# Designing a minibinder against an acyl-CoA thioesterase

Our target is an acyl-CoA thioesterase from Alphaproteobacteria, a type of enzyme that hydrolyses acyl-CoA thioesters. The site is the edge of a β-sheet, together with a neighbouring helix and several loops.

The target sequence, possibly one domain of the protein: MATFKVTRKIRFGQTDAAGITYYPRLVEMINDIVEDFFADVVKFSYKEMIVETDYGVPTVNLNVTFKRPAELEDYVDWYLNVTKIGRSSFTVEIEAKVGETDILSAIVTLAYIKGKGAIMKSHPLPTHVKNIMKDYMK

Our starting binder, 85 residues long: SSYRPIARANGYPYAGLQDDDGNTVVNAQESGLPPEIKQEAVREELEQADPDEQRRLLDQAESFARAAGDEEELAFLARARAELQ

Here is the predicted structure of the unmutated complex.
């Protein structure tokens, strides 16, 4: 079992006037980590998936538990594992930490779809994608 | 309830709750999705869950749907729960 890890610095645009992270920006970073997983691990970047072909992975459910705020110029360690793999959906668990301090945890369920807008439909995850995701299951 | 709404951000509708430790818990999804996309994913999750986890997932989803005033989601969750009986 592998864990996908990236480290990101908290920048000024992600904080309020007191230098404390603003929660919608942390949600944006959660989305960024999922995107990075697809680009760097699955080798199926969002550009290839969404722009060059006609697929997508919209978030159908996101639960975030905010534990401690991060601060300006903190280096946040982000960890991602897969927890469920369905026919056309999957669930990841994400943890964010500064050192030993828990910042947040998130449970993200995404659907694999074909098409755009009102005509989008669920589509089976490619077998290759599922096989890669299985290596990250916990 | 220990839950209160939180403003929408980045195209995600939000419903915010507090757990027993005082942590803020936020639920969100991509805006503008056809409802069947989420409904199919929820059914796939329930298929992989044992009965205790199924109940927990449905109870939590109902709490957030009520906080958001999402009547279509509530109706779907009621149907999904009935199908598990």
């Amino acid at each position: 079992m592998a864990t996908f890890k990236v480290t990101r610095k908290i920048r000024f645009g992600q904080t309020d006037a007191a230098g404390i992270t603003y929660y919608p920006r942390l949600v944006e970073m959660i989305n960024d980590i999922v995107e990075d997983f697809f680009a760097d691990v699955v080798k199926f970047s969002y550009k290839e998936m969404i722009v060059e072909t006609d697929y997508g992975v919209p978030t159908v459910n996101l639960n975030v538990t905010f534990k401690r705020p991060a601060e300006l110029e903190d280096y946040v360690d982000w960890y991602l594992n897969v927890t469920k793999i369905g026919r056309s959906s999957f669930t990841v668990e994400i943890e964010a930490k500064v050192g030993e301090t828990d910042i947040l945890s998130a449970i993200v369920t995404l659907a694999y779809i074909k098409g755009k807008g009102a005509i989008m439909k669920s589509h089976p995850l490619p077998t290759h994608v599922k096989n890669i995701m299985k290596d990250y299951m916990k | 309830s220990s839950y209160r709404p939180i403003a929408r951000a980045n195209g995600y509708p939000y419903a915010g709750l507090q757990d027993d430790d005082g942590n803020t818990v936020v639920n969100a999804q991509e805006s503008g999705l056809p409802p069947e996309i989420k409904q199919e994913a929820v059914r796939e999750e329930l298929e992989q869950a044992d009965p205790d986890e199924q109940r927990r997932l449905l109870d939590q989803a109902e709490s957030f749907a009520r906080a958001a005033g999402d009547e279509e989601e509530l109706a779907f969750l009621a149907r999904a729960r009935a199908e598990l009986q």

The binder lays its third strand along target residues T59 to F66, pairing backbone to backbone. Its first two strands meet the target helix around Y23, while its first helix reaches the target's 86–89 loop and the stretch around M120.

All structures here are models, so every effect on binding is a prediction. Each design makes several replacements in the binder and is compared with the reference, the best design so far.

## A7→Q, A41→K, Q48→L and F64→I

We begin with A7→Q, A41→K, Q48→L and F64→I, which are predicted to impair binding severely. All four original residues only graze the target, yet the variant has no reliable docked model. A41, in the first helix, lies near target V60, S89 and T109, where a long, charged lysine may not fit, but we cannot single it out.

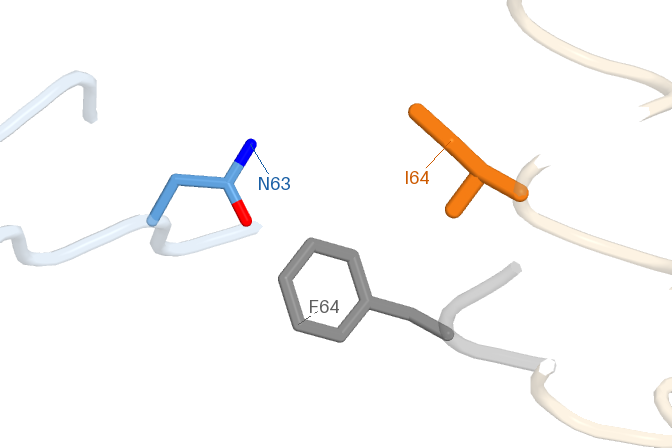
F64→I near target N63, overlaid on the reference pose, with the old side chain gray, the new one orange and target residues blue. Each close-up shows one of several predicted models, with close polar atoms joined by dashes; a bond that most other predictions lack is treated as absent in the text.

## E30→Y, L57→W, Q60→L and F64→Q

With E30→Y, L57→W, Q60→L and F64→Q, predicted binding is essentially unchanged. Tyrosine at the end of the third strand keeps a backbone pairing, now with target V60 instead of T59. In the second helix, W57 reaches target N61, L60 rests against target N63 without glutamine's hydrogen bond, and Q64 makes no lasting contact. Binder N27 loses two hydrogen bonds, so gains and losses may cancel. We keep the reference.

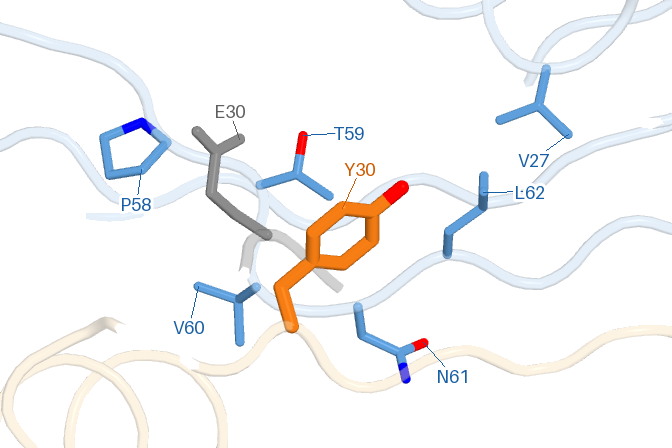
E30→Y with target P58, T59 and V60.

## Y14→E, Q29→E, E44→G and Q60→E

Next come Y14→E, Q29→E, E44→G and Q60→E, a set predicted to impair binding. E44, in the first helix, hydrogen-bonds to the backbone of target R87, S88 and S89 and to both serine side chains. Glycine loses all of this. Position 14 also gives up its contact with target Y23, and position 29 loosens against target V60, though E60 still bonds to target N63. Any of these losses could contribute.

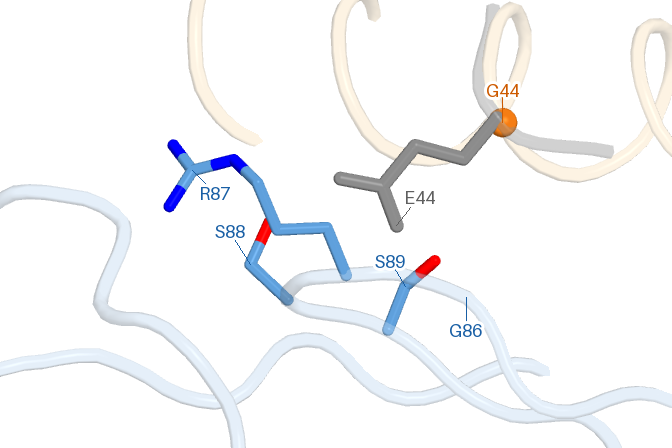
E44→G beside target G86, R87, S88 and S89.

## A9→T, E30→D, E40→P and Q48→R

Combining A9→T, E30→D, E40→P and Q48→R is predicted to impair binding greatly, and the complex cannot be modelled with confidence. In the reference, A9 touches target P24, E30 pairs with target T59, and E40 bonds to target S122. Proline cannot make that side-chain bond and tends to disrupt helices, so it is a plausible suspect.

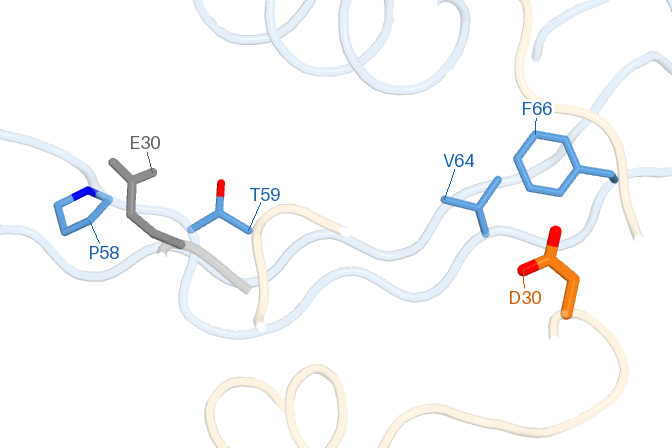
E30→D near target P58 and T59, overlaid on the reference pose.

## N27→I, L33→V, P34→L and Q48→V

The replacements N27→I, L33→V, P34→L and Q48→V are predicted to impair binding sharply. Isoleucine cannot make N27's hydrogen bonds to target N61, L62 and N63. In the following loop, L33 spans target P58, V60 and M120, whereas the shorter valine reaches only P58. L34 adds a contact with target A118 and V48 settles against target K84, apparently without making up the difference.

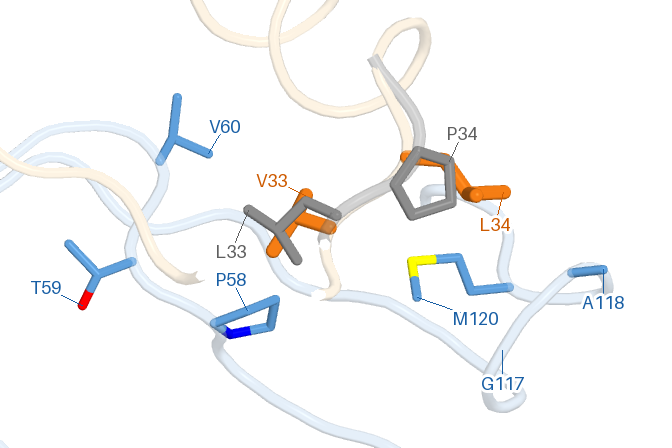
L33→V and P34→L with target P58, V60, A118 and M120.

## A9→V, P13→D, A49→S and A68→M

Now take A9→V, P13→D, A49→S and A68→M, which are predicted to improve binding. Valine in the first strand keeps alanine's contact with target P24 and offers more nonpolar surface. Serine, in the loop after the first helix, adds a hydrogen bond to target K84. D13 and M68 make no lasting contact, so any effect of theirs is probably indirect. Elsewhere, binder Y3, Y14 and V26 gain contacts with target N63, P24 and Y23, respectively. The credit belongs to the group, and all four carry forward into a new reference.

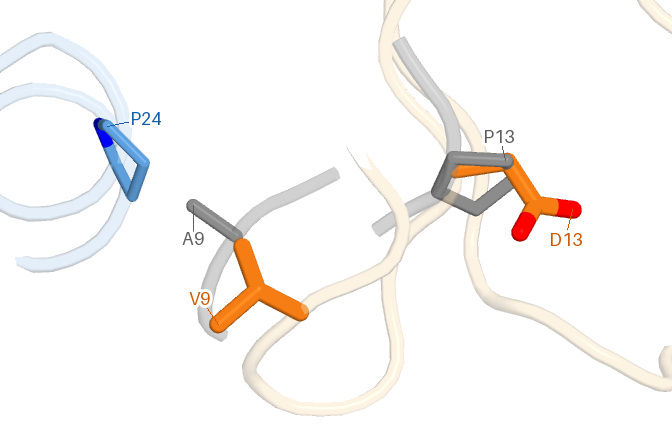
A9→V and P13→D, shown with target P24.

## Y3→I, V25→I, L33→Y and E44→Q

Together, Y3→I, V25→I, L33→Y and E44→Q are predicted to impair binding substantially. Position 3 loses its hydrogen bond to target N63, I25 only brushes target T65, and Y33 trades target V60 for M120. Q44 keeps glutamate's hydrogen bonds to the target loop. A neutral amide may hold that loop less strongly than a carboxylate, although this design cannot separate that effect from the others.

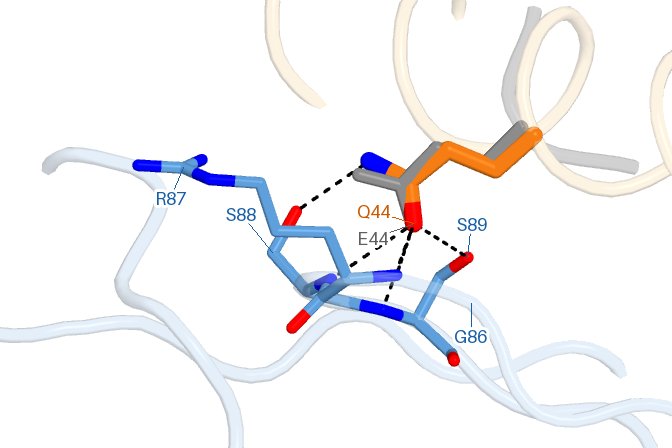
E44→Q beside target G86, R87, S88 and S89.

## I6→L, V25→I, V26→N and E45→Q

The set I6→L, V25→I, V26→N and E45→Q is predicted to impair binding. N26 preserves the backbone pairing with target V64 and the contact with target F66, but loses target Y23, an aromatic neighbour that probably prefers a nonpolar partner. L6 also eases away from that tyrosine, while I25 stays against target T65. In the first helix, Q45 still bonds to target T109 but lacks the charge for a salt bridge with target K84.

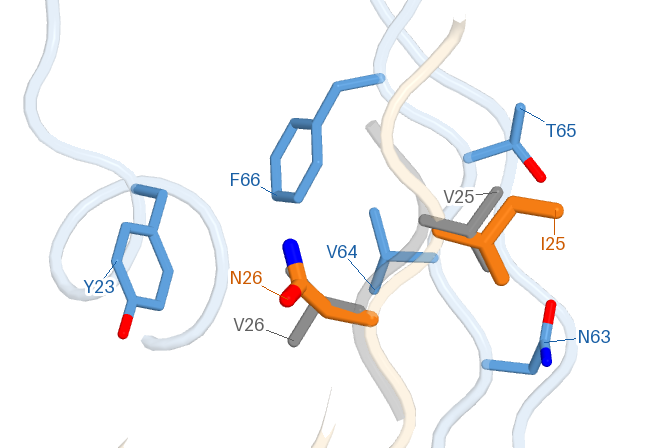
V26→N and V25→I with target Y23, V64, T65 and F66.

## A7→I, V9→Y, V26→Y and S49→H

Here A7→I, V9→Y, V26→Y and S49→H are predicted to impair binding by a wide margin. Y26 retains valine's contacts, Y9 adds a hydrogen bond to target R25, and I7 skims target Y23. However, H49 no longer hydrogen-bonds to target K84, and binder Y3, I6 and Y12 each lose a contact. Added bulk may displace the binder's sheet, though the contacts do not fully explain so large a drop.

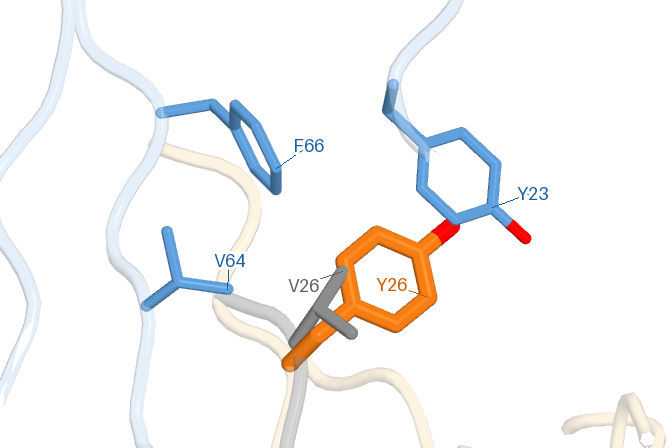
V26→Y with target Y23, V64 and F66.

## V25→S and Q29→M

Two third-strand replacements, V25→S and Q29→M, are predicted to impair binding. Serine swaps valine's nonpolar contact with target T65 for a hydrogen bond. Methionine stays against target V60 but cannot bond to its backbone as glutamine does. Serine also favors strands less than valine, so a new hydrogen bond need not be a net gain.

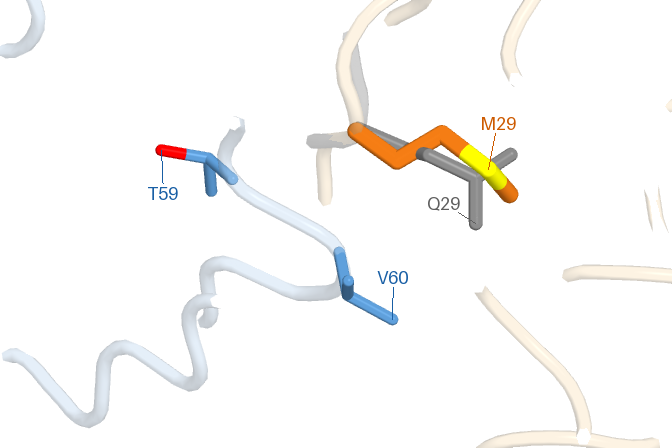
Q29→M beside target T59 and V60.

## A7→Y, L33→I, E40→D and A41→G

With A7→Y, L33→I, E40→D and A41→G, the design is predicted to impair binding heavily. Yet Y7 gains contacts with target Y23 and P24, D40 bonds to target S122, and I33 keeps leucine's partners. Glycine at 41 loses target V60 and may destabilize the first helix. That is one possible cause, but the contacts alone would hardly suggest this outcome.

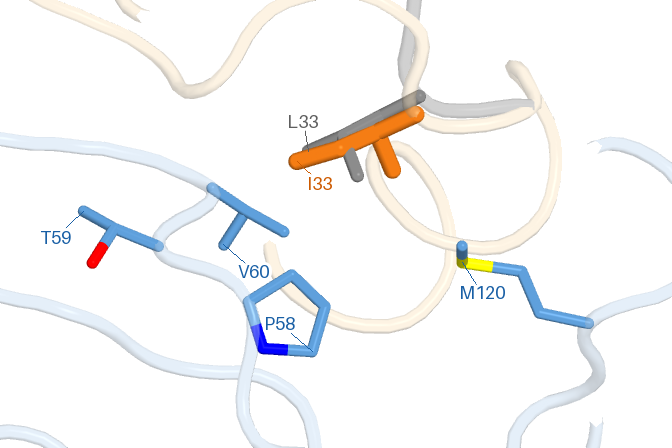
L33→I among target P58, T59, V60 and M120.

## I6→L and N27→F

The pair I6→L and N27→F leaves predicted binding about where it is. Leucine maintains the contact with target Y23. Phenylalanine gives up hydrogen bonds to target N61 and L62 and sits only loosely by the target strand. So N27's bonds appear dispensable here, which cautions us against blaming their loss for the earlier result with N27→I. The reference stands.

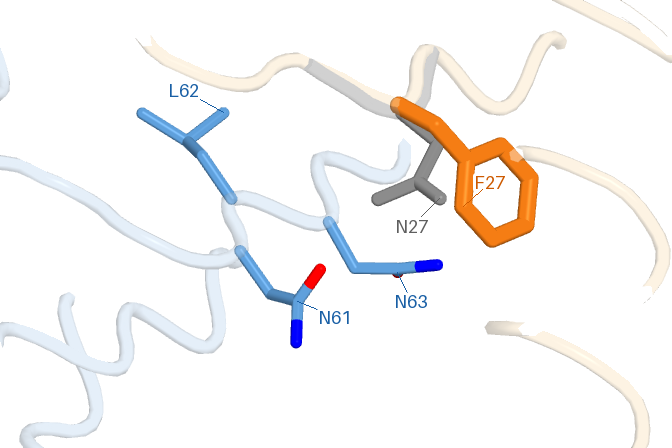
N27→F beside target N61, L62 and N63.

## N23→P, V25→A, N27→S and K38→E

Introducing N23→P, V25→A, N27→S and K38→E is predicted to impair binding drastically, with no dependable pose to inspect. Binder N23 and V25 ordinarily lie against target T65, and K38 against target V60. Three replacements fall in the pairing strand, where proline and smaller side chains could undermine its shape. The charge reversal at 38 may also contribute.

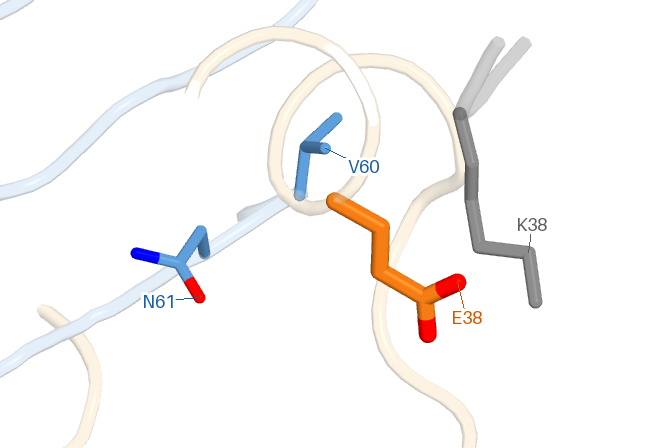
K38→E near target V60 and N61, overlaid on the reference pose.

## I37→L, K38→S, E44→M and Q60→R

For I37→L, K38→S, E44→M and Q60→R, the prediction is severely impaired binding, again without a trustworthy pose. In the reference, I37 nestles against target I113 and M120 to S122, K38 touches target V60, and Q60 bonds to target N61. Methionine cannot reproduce E44's hydrogen bonds to the target loop, which probably matters, though glycine there accompanies a smaller decline.

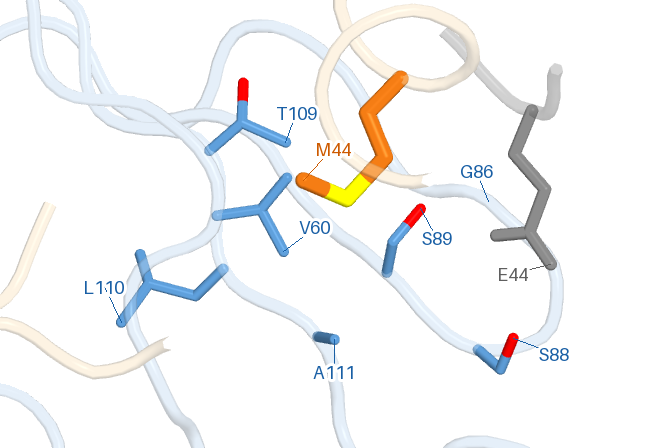
E44→M near target G86, S88, S89 and T109, overlaid on the reference pose.

## V26→I and I37→V

Now V26→I adds a carbon and I37→V removes one, and the pair is predicted to improve binding. I26 keeps the backbone pairing and the contacts with target Y23 and F66, perhaps filling the space between those rings more fully. V37 retains target I113, M120 and K121 but no longer reaches S122. Binder N27 and L33 regain target N63 and M120, respectively, while some contacts with the target helix fade. Both replacements enter the reference.

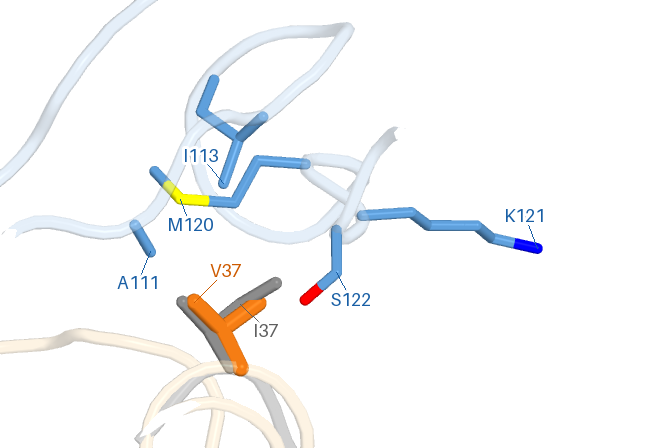
I37→V with target I113, M120, K121 and S122.

## A28→D, E30→M, E44→A and Q48→M

The combination A28→D, E30→M, E44→A and Q48→M is predicted to impair binding profoundly and yields no convincing complex. A28 pairs with target L62 and lies against it, probably a poor place for a charge. The other replacements remove polar side chains that bond to the target's backbone: E30 to T59, E44 to the 87–89 stretch, and Q48 to I85.

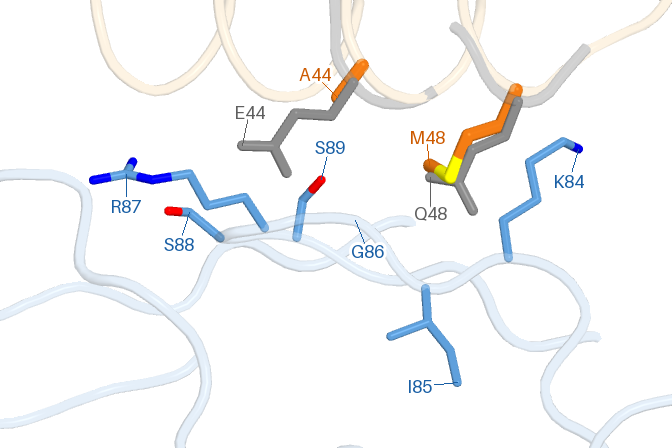
E44→A and Q48→M near target K84 to S89, overlaid on the reference pose.

## R4→E, V37→I, Q60→I and F64→Y

The replacements R4→E, V37→I, Q60→I and F64→Y are predicted to improve binding. Restoring I37 recovers target S122, while binder K38 gains target V60 and binder E40 bonds to target S122. I60 gives up the hydrogen bond to target N63, and neither E4 nor Y64 makes lasting contact, so the contacts explain the gain only partly. Isoleucine's return suggests that V26→I drives the earlier improvement, without proving it. All four carry forward.

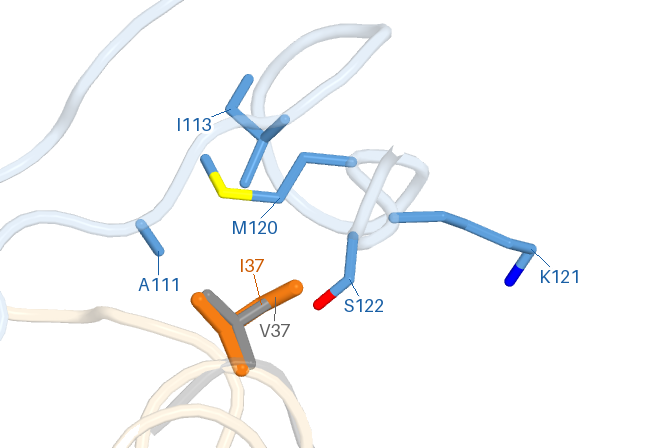
V37→I with target I113, M120, K121 and S122.

## What the predictions favor

This design is the best overall, with a confidently modelled interface and predicted binding far better than at the start. It carries R4→E, A9→V, P13→D, V26→I, A49→S, Q60→I, F64→Y and A68→M.

Its sequence: SSYEPIARVNGYDYAGLQDDDGNTVINAQESGLPPEIKQEAVREELEQSDPDEQRRLLDIAESYARAMGDEEELAFLARARAELQ

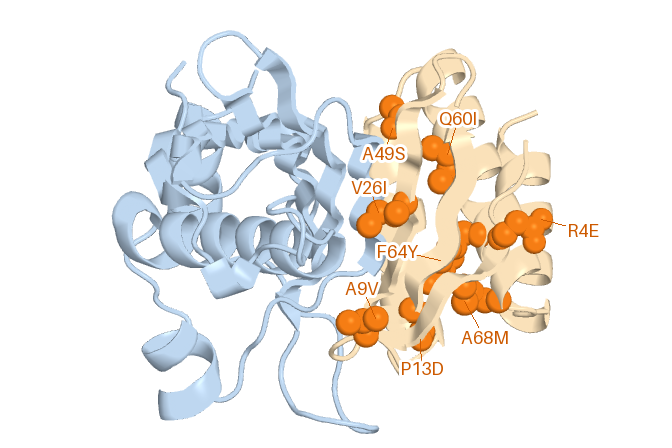
The whole final complex, with the target pale blue, the binder pale orange and side chains that differ from the start as orange spheres.

The predictions favor a binder that extends the target's sheet, with binder positions 24, 26, 28 and 30 pairing with target F66, V64, L62 and T59. Along that strand, they favor valine at 25, a branched nonpolar side chain at 26 between target Y23 and F66, alanine at 28 and glutamine at 29. Positions 27, 30 and 60 appear more tolerant.

Beyond the strand, the favored binder places V9 and Y14 against the target helix, and L33, I37 and A41 over the nonpolar patch of target P58, V60, I113 and M120. Polar groups complete the interface: binder E44 holds the target's 87–89 loop, while binder E45, Q48 and S49 engage target K84 and I85.

Because the replacements come in groups, the cautions are tentative. The predictions argue against replacing binder E44 or L33, putting polar side chains at 26 or 28, crowding the target helix with bulky residues, and introducing proline or glycine into the pairing strand or first helix.